A phenylalanine sits in the middle of this binding site, on a helix that also carries arginines and lies beside a strand near the end of the chain. The target is the sulfurtransferase complex subunit TusD from Halieaceae, and the design is a 76-residue minibinder.

Target sequence: MNYALLVLASPASGLSNLSALRFAEAALARGHKIHRVFFLDQGTSSGLATSVYPQGEADPVALWAELGERHNLDLVLCISSALKRGLLDASEAARYERQAQTLHPAFSLGGLGLLVEATAEVDRLLTFGGPS

Starting binder: GMKTLEFFARSNINKDGELVELRGSVEFDPNEDPKEVAKEAAKEFMEEYKDDIEDPEFDDLEEIVADMILNLIKEL

The predicted pose of the binder on its target:
């Protein structure tokens, strides 16, 4: 099966973000494919290289990055959601005259068109987080 | 004492565009074998959604969910 994941949940709160990660890991380990993981709203904080998680807790940014690097995953943060949450690559930091780049290099910024494209290409779309 | 693992996802599991809310809640004793807890929870999950899931055996979904739950439990 070919999957796409939409991650709305913050990496810093609750288990829905981590559930997406562990689903992706399990599906890949069983020989399935992840076409794209698209992070939206609070989920875009998953790409903050500057996040610090207490000892004894999972570090979702590092875990996503490791999984993405190991499997060449397309980890895309919604650019408008990400910018509002302080996600900046070199280009956006320069454009908005900020002194820091905060985007983890395993992630890229992209528009909602990449989510729409993913839904047309995959067999299943799973959304983690959002209204209960 | 008993621990609770909750997760929530929404999915278009069938290709007809219908959204299915996938909810898992697992109560377990930390002294139980986590592999058996995850296996039973995944079985209960698949039973709840079996009428909504198109070709569930084709994509190993029960086994994927079992492995997901197992790894989440081990982090608690």
């Amino acid at each position: 099966m070919n999957y796409a994941l939409l991650v709305l949940a913050s990496p810093a709160s609750g288990l829905s973000n981590l559930s997406a990660l562990r689903f992706a890991e399990a599906a890949l380990a069983r020989g399935h494919k992840i076409h794209r993981v698209f992070f939206l709203d609070q989920g875009t904080s998953s790409g903050l290289a500057t996040s610090v998680y207490p000892q004894g807790e999972a570090d979702p940014v590092a875990l996503w990055a490791e999984l993405g690097e190991r499997h060449n995953l397309d980890l895309v943060l919604c650019i408008s959601s990400a910018l509002k949450r302080g996600l900046l690559d070199a280009s956006e930091a320069a454009r908005y005259e900020r002194q820091a780049q905060t985007l983890h290099p395993a992630f890229s910024l992209g528009g909602l068109g990449l989510l729409v494209e993913a839904t047309a290409e995959v067999d299943r779309l799973l959304t983690f987080g959002g209204p209960s | 004492g008993m621990k609770t693992l909750e997760f929530f996802a929404r999915s278009n599991i069938n290709k007809d565009g219908e959204l299915v809310e996938l909810r898992g809640s697992v109560e377990f004793d930390p002294n139980e074998d986590p592999k058996e807890v995850a296996k039973e929870a995944a079985k209960e999950f698949m039973e709840e959604y079996k009428d909504d899931i198109e070709d569930p055996e084709f994509d190993d979904l029960e086994e994927i969910v079992a492995d997901m739950i197992l790894n989440l439990i081990k982090e608690l």

All structures and binding outcomes here are computed, not measured. Each round mutates the template, meaning the best design so far. Residues belong to the binder unless marked as the target's.

At the start, the binder's second helix lies across the target's Arg22, Phe23 and Arg30, while its second strand pairs with the target strand around Leu125.

What happens if we change isoleucine 13 to tryptophan in the second strand, with isoleucine 64 to tryptophan and methionine 68 to tyrosine in the second helix?

Result: Predicted affinity falls sharply, and the template stays. Ile13 only grazes the target, but Ile64 nestles among the target's Tyr3, Phe23, Ala26, Ala27 and His32, and Met68 rests on its Ser19, Arg22 and Phe23. The variant cannot be placed reliably. The larger rings probably crowd the interface, though no single mutation can be blamed.

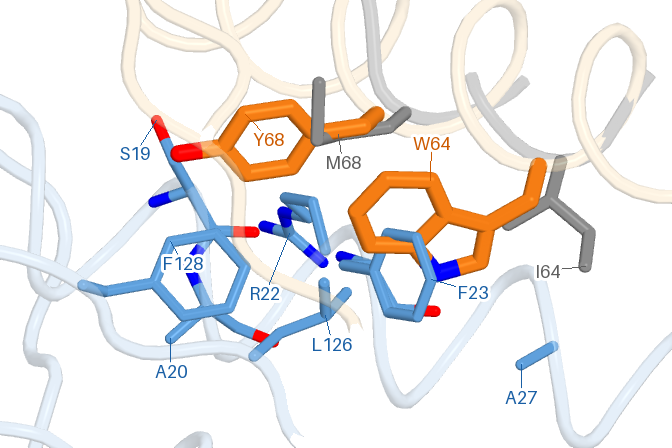
Isoleucine 64 to tryptophan and methionine 68 to tyrosine, overlaid on the earlier pose near target Arg22 and Phe23, with old side chains gray, new ones orange and target residues blue. The close-ups each come from a single predicted structure, whose polar contacts are dashed; the discussion ignores those that don't recur across predictions.

How does glycine 24 to isoleucine, in the third strand, fare?

Result: The prediction is about level, so the template stands. Neither residue makes lasting contact with the target, so the added hydrophobic side chain seems to have no partner there.

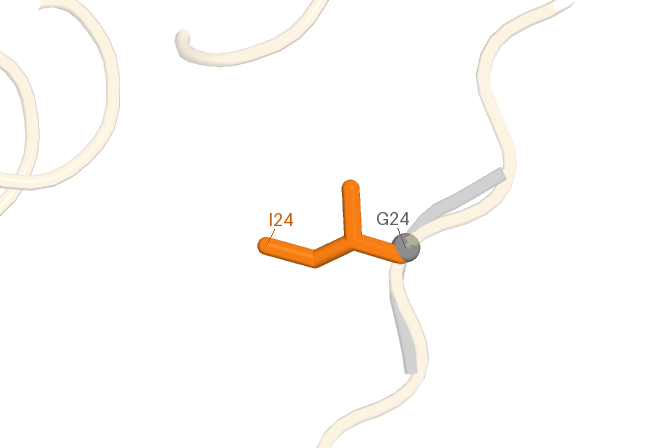
Glycine 24 to isoleucine, with no target residue near enough to draw.

What about isoleucine 13 to asparagine, in the second strand?

Result: Predicted affinity hardly moves, and Ile13 stays. Asparagine settles against the target's Arg124, which isoleucine only brushes. Other contacts come and go, including a lost hydrogen bond from Asp59 to target Tyr3, so the effects may cancel.

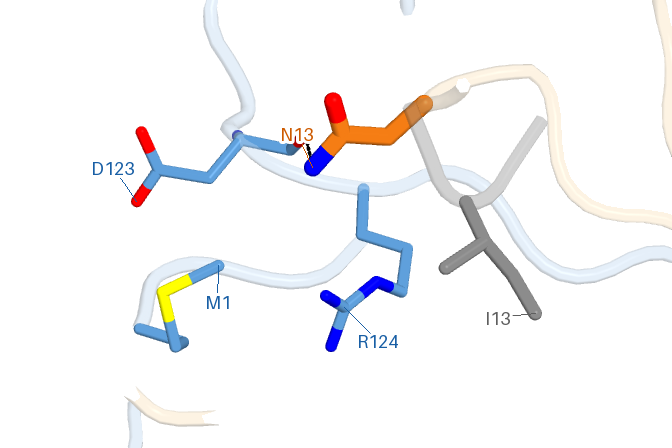
Isoleucine 13 to asparagine, beside target Met1, Asp123 and Arg124.

What follows from asparagine 12 to serine, in the same strand?

Result: The variant comes out far ahead in the prediction and becomes the template. Asn12 hydrogen-bonds backbone to backbone with the target's Leu125, whereas Ser12 pairs with its Thr127. The pairing has slid along: Asn14 now takes target Leu125, and Arg10 moves from target Thr127 to Gly129. The backbone of Ala9 also gains a hydrogen bond to target Ser16. The smaller side chain plausibly allows a better strand alignment, even though the backbone does the bonding.

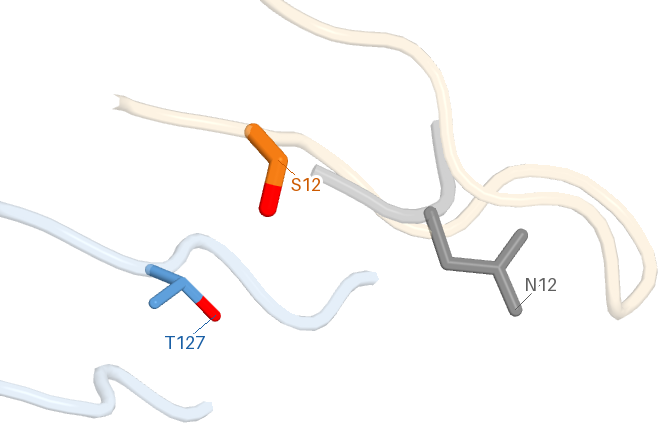
Asparagine 12 to serine beside target Thr127, with the old binder overlaid on the new pose.

What if we combine arginine 10 to aspartate in a loop, asparagine 14 to methionine in the second strand, and lysine 35 to glutamate in the first helix?

Result: Predicted binding is much the same, and none is kept. Asp10 preserves the backbone bond to the target's Gly129 but lets go of its Ser132. Met14 keeps the pairing with target Leu125 and adds some packing, while position 35 stays off the interface. Backbone bonds can survive a side-chain swap, which may explain the tolerance.

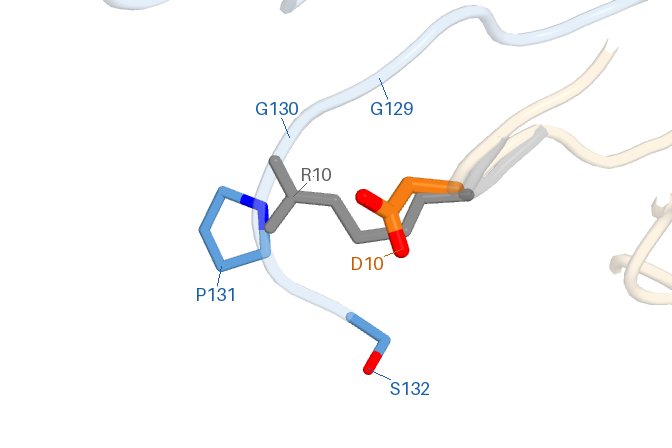
Arginine 10 to aspartate, alongside target Gly129 through Ser132.

What do lysine 15 to isoleucine in the second strand, and glutamate 75 to aspartate and leucine 76 to valine at the binder's tail, do together?

Result: Predicted affinity rises, and all three join Ser12 in the template. Ile15 lies against the target's Arg124 and Val76 against its Leu15, where their predecessors have no stable contact. Asp75, like glutamate, touches target Leu18 and forms a salt bridge with target Arg22. Elsewhere, Asp55 gains a salt bridge to target Arg124, and Glu63 takes over from Asp60 in bridging to target Arg30. The new packing may help, but the credit belongs to the set.

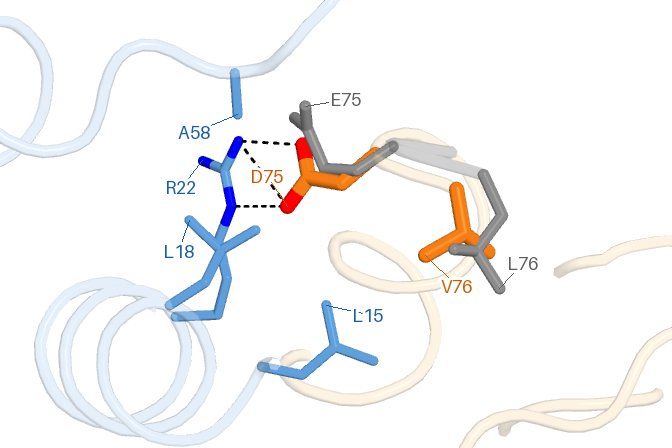
Glutamate 75 to aspartate and leucine 76 to valine, near target Leu15, Leu18 and Arg22.

Where does glutamate 27 to threonine, in the third strand, leave us?

Result: It is roughly a tie in the prediction, and the template holds. Neither side chain engages the target, so removing this charge apparently matters little to the interface.

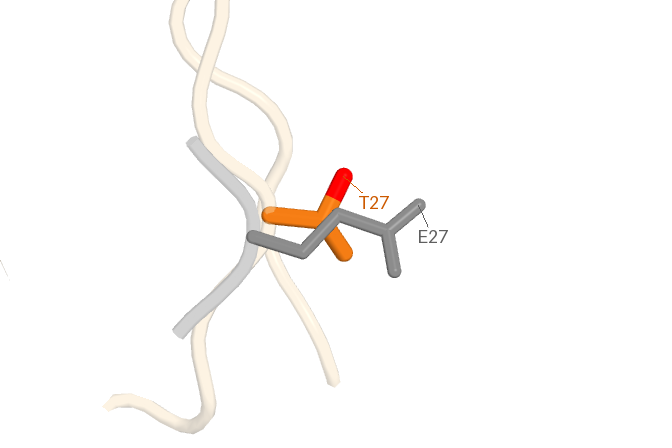
Glutamate 27 to threonine, with no target residue within drawing range.

What comes of serine 11 to glutamate and asparagine 14 to aspartate in the second strand, plus asparagine 71 to histidine in the second helix?

Result: This design is predicted to bind much more weakly and is dropped. Glu11 gains contact with the target's Phe128, but Asp14 loses the backbone pairing with its Leu125. His71 stays on target Arg22 without asparagine's hydrogen bond to target Glu25, and Ala9 and Arg10 lose bonds too. Frayed strand pairing is a plausible cause, though the mutations are not separated.

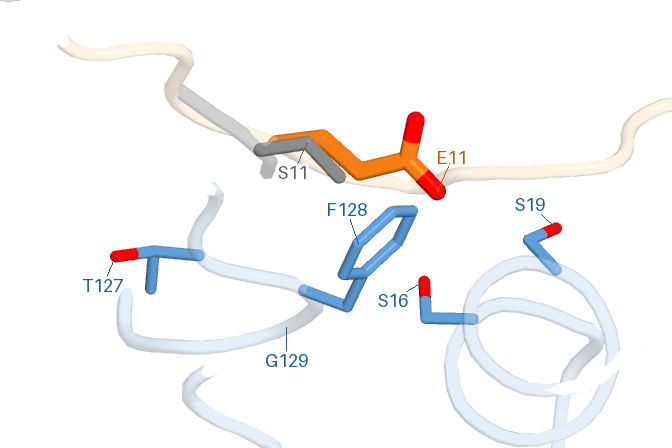
Serine 11 to glutamate, near target Thr127, Phe128 and Gly129.

How about alanine 9 to leucine and arginine 10 to aspartate in the loop, with leucine 72 to isoleucine in the second helix?

Result: The trio comes out far behind in the prediction, leaving the template in place. Leu9 loses alanine's backbone bond to target Ser16, Asp10 retains only the bond to target Gly129, and Ile72 no longer reaches target Leu18. Since Asp10 is tolerated in an earlier round, suspicion falls on bulk at 9 or altered branching at 72.

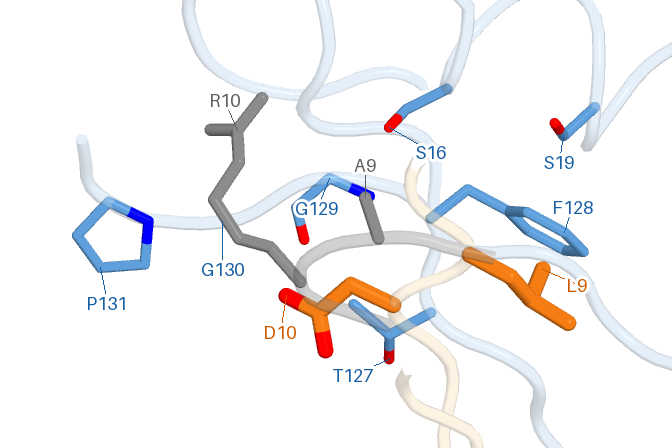
Arginine 10 to aspartate and alanine 9 to leucine, near target Ser16, Ser19 and Gly129.

And if glycine 1 to serine, at the chain's start, accompanies arginine 10 to aspartate and asparagine 14 to methionine?

Result: There is little change in predicted affinity, and nothing is adopted. Position 1 has no firm contact either way. Asp10 gives up the target's Gly130 and Ser132, but the backbone bonds from position 10 to target Gly129 and from 14 to target Leu125 persist, which appears sufficient.

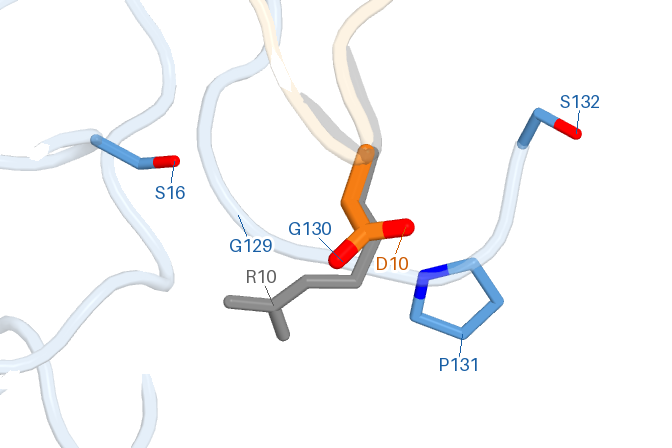
Arginine 10 to aspartate, with target Ser16 and Gly129 through Ser132.

What should we expect from asparagine 71 to glutamate, in the second helix?

Result: Predicted binding holds about steady, and Asn71 remains. Glutamate still leans on the target's Arg22, but replaces a hydrogen bond to its Glu25 with a close approach of like charges. The positive arginine nearby may offset that repulsion.

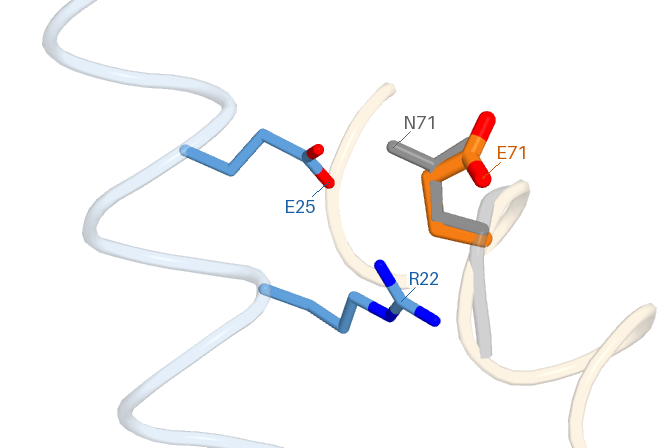
Asparagine 71 to glutamate, beside target Arg22 and Glu25.

What does arginine 10 to aspartate do alone?

Result: The two designs are about even in the prediction, so Arg10 stays. Contacts with the target's Gly130 and Ser132 disappear, while the backbone bond to its Gly129 survives. Tolerance of a full charge reversal suggests that this position works mainly through its backbone.

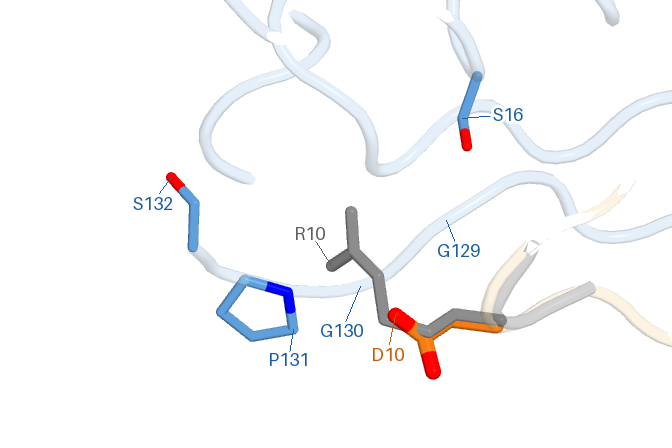
Arginine 10 to aspartate, near target Gly129, Gly130 and Ser132.

What is the effect of glutamate 6 to phenylalanine in the first strand, with glutamate 63 to tyrosine and aspartate 75 to arginine in the second helix?

Result: Predicted affinity falls steeply, and the set is discarded. Position 6 only skims the target in either form. Tyr63 touches the target's Arg30 but cannot form glutamate's salt bridge, and Arg75 turns attraction to target Arg22 into a meeting of positive charges. Poorer charge matching probably contributes, even though Asp60 regains its bridge to target Arg30.

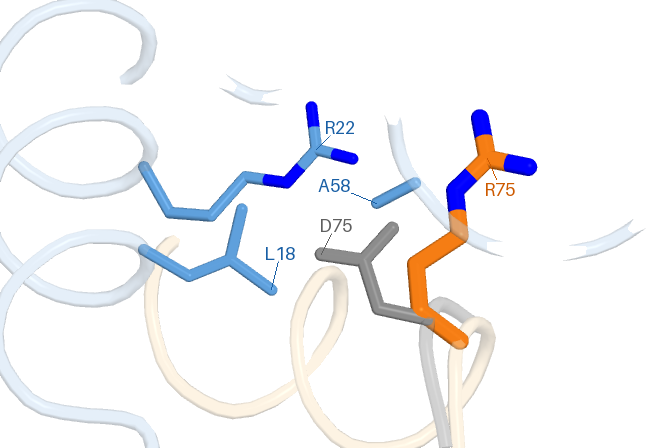
Aspartate 75 to arginine, near target Leu18 and Arg22.

How does asparagine 14 to methionine fare by itself?

Result: It is predicted to bind about as tightly, and Asn14 is retained. Both residues pair with the backbone of the target's Leu125. That bond, missing in the Asp14 variant, seems to matter more than whether the side chain is polar.

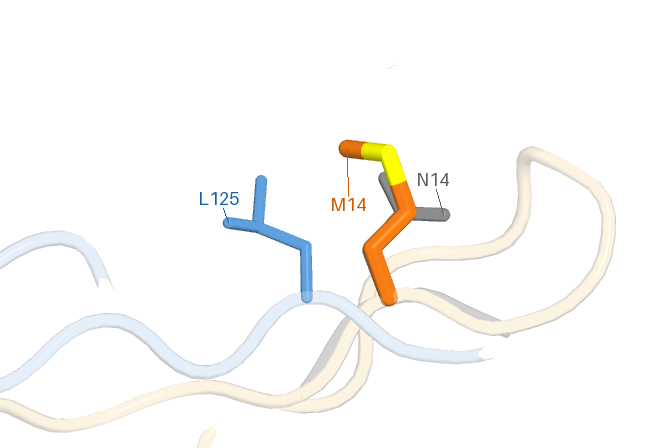
Asparagine 14 to methionine, beside target Leu125.

What if leucine 5 to proline, in the first strand, joins valine 65 to isoleucine and aspartate 75 to glutamate in the second helix?

Result: In the prediction the variant comes out far behind, and the template stands. Pro5 loses a faint contact with target Leu15, Ile65 just brushes target Phe23, and Glu75 keeps aspartate's partners. The binder shifts, however, and Phe7, Phe8 and Ala9 lose their respective holds on the target's Ser19, Phe128 and Ser16. Proline lacks a backbone amide hydrogen and may distort the strand, though it is not tested alone.

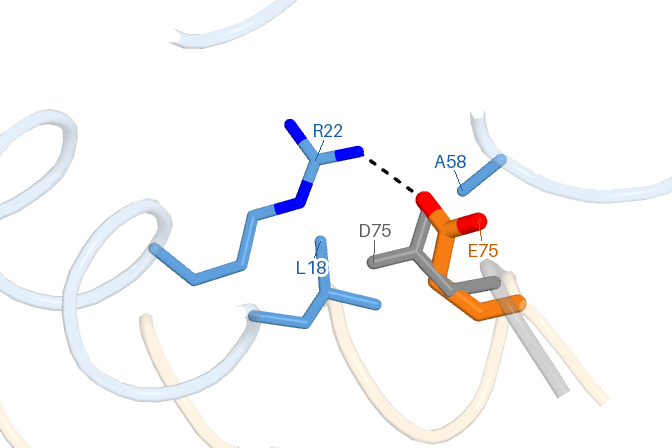
Aspartate 75 to glutamate, near target Leu18 and Arg22.

What do we get from phenylalanine 7 to tyrosine in the first strand, arginine 10 to methionine in the loop, and aspartate 75 to proline in the second helix?

Result: Much weaker binding is predicted, so none carries forward. Tyr7 loses the backbone bond to the target's Ser19, Met10 pairs with its Thr127 instead of Gly129, and Pro75 abandons its Leu18 and Arg22. Both the displaced loop and the missing salt bridge could contribute.

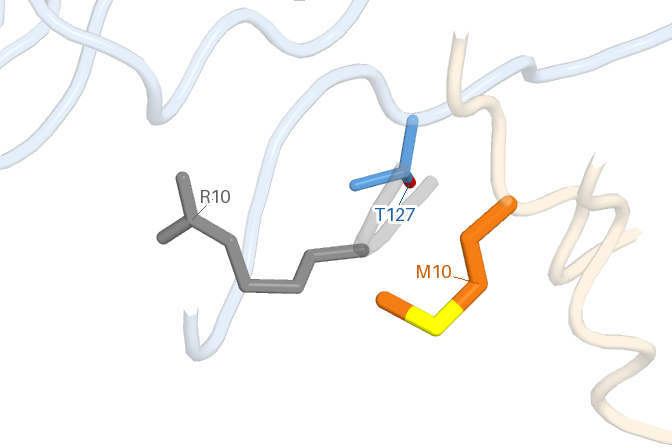
Arginine 10 to methionine beside target Thr127, with the old binder overlaid on the new pose.

How do serine 11 to aspartate and serine 12 to threonine in the second strand combine with isoleucine 64 to valine in the second helix?

Result: Predicted affinity falls a long way, and the template is unchanged. Thr12 keeps the pairing with target Thr127. Asp11 touches the target's Phe128 and bonds to its Gly129, while Arg10 loses its hold on that glycine. The shorter Val64 no longer reaches the target's Tyr3 and His32. An underfilled pocket, a disturbed loop or both may be responsible.

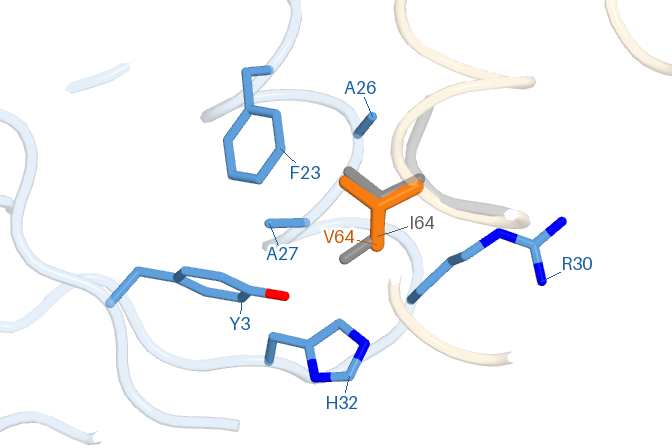
Isoleucine 64 to valine, among target Tyr3, Phe23, Ala26, Ala27 and His32.

What happens with isoleucine 64 to phenylalanine alone?

Result: The variant is predicted to bind far more weakly, and Ile64 stays. Isoleucine fits between the target's Tyr3, Phe23, Ala26, Ala27 and His32, whereas phenylalanine yields no trustworthy binding arrangement. Both are hydrophobic, so the likely problem is the ring's size and shape.

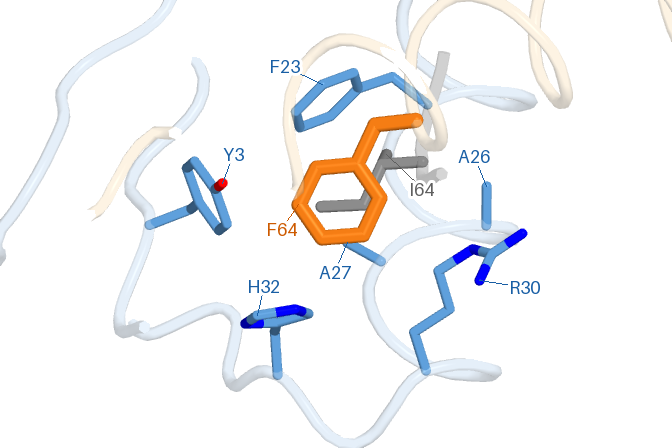
Isoleucine 64 to phenylalanine, among target Tyr3, Phe23, Ala26, Ala27 and His32.

The best design overall carries asparagine 12 to serine, lysine 15 to isoleucine, glutamate 75 to aspartate and leucine 76 to valine. It comes out far ahead of the start in the prediction, with a confidently modelled interface.

Final binder: GMKTLEFFARSSINIDGELVELRGSVEFDPNEDPKEVAKEAAKEFMEEYKDDIEDPEFDDLEEIVADMILNLIKDV

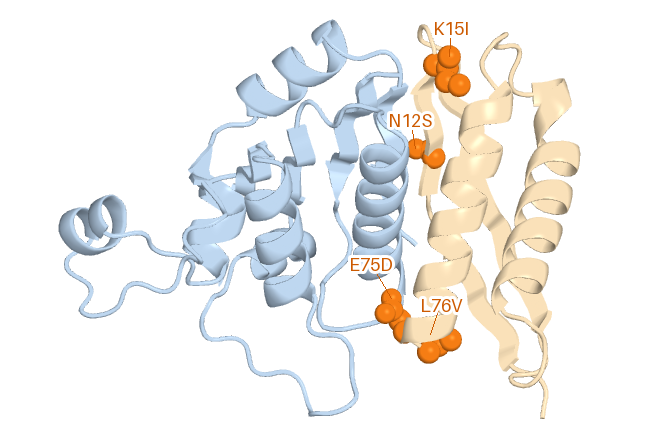
The whole final complex, with the target pale blue, the binder pale orange and side chains that differ from the start as orange spheres.

So what does this target want? The predictions favor a binder whose backbone pairs along the target's terminal strand and tail, with positions 14, 12 and 10 opposite target Leu125, Thr127 and Gly129. Serine at 12 is the only mutation shown to help on its own. Side chains at 10 and 14 can vary where that pairing survives, and neighboring Phe7 and Ala9 add backbone bonds to the target's Ser19 and Ser16.

Along the second helix, the predictions favor medium-sized hydrophobic side chains: Ile64 in the pocket beside target Phe23, supported by Leu61, Met68 and Leu72. Acidic residues surround them, with Glu63 and Asp67 facing target Arg30, an acid at 75 facing target Arg22, and Asp55 and Asp60 facing target Arg124. Ile15 and Val76 add nonpolar contact at the edges.

The clearest thing to avoid is an aromatic ring at 64. With less certainty, because these mutations come in groups, the predictions also argue against shrinking 64, removing the acids at 63 and 75, adding bulk at 9, placing acids at 11 or 14, and putting proline in the first strand.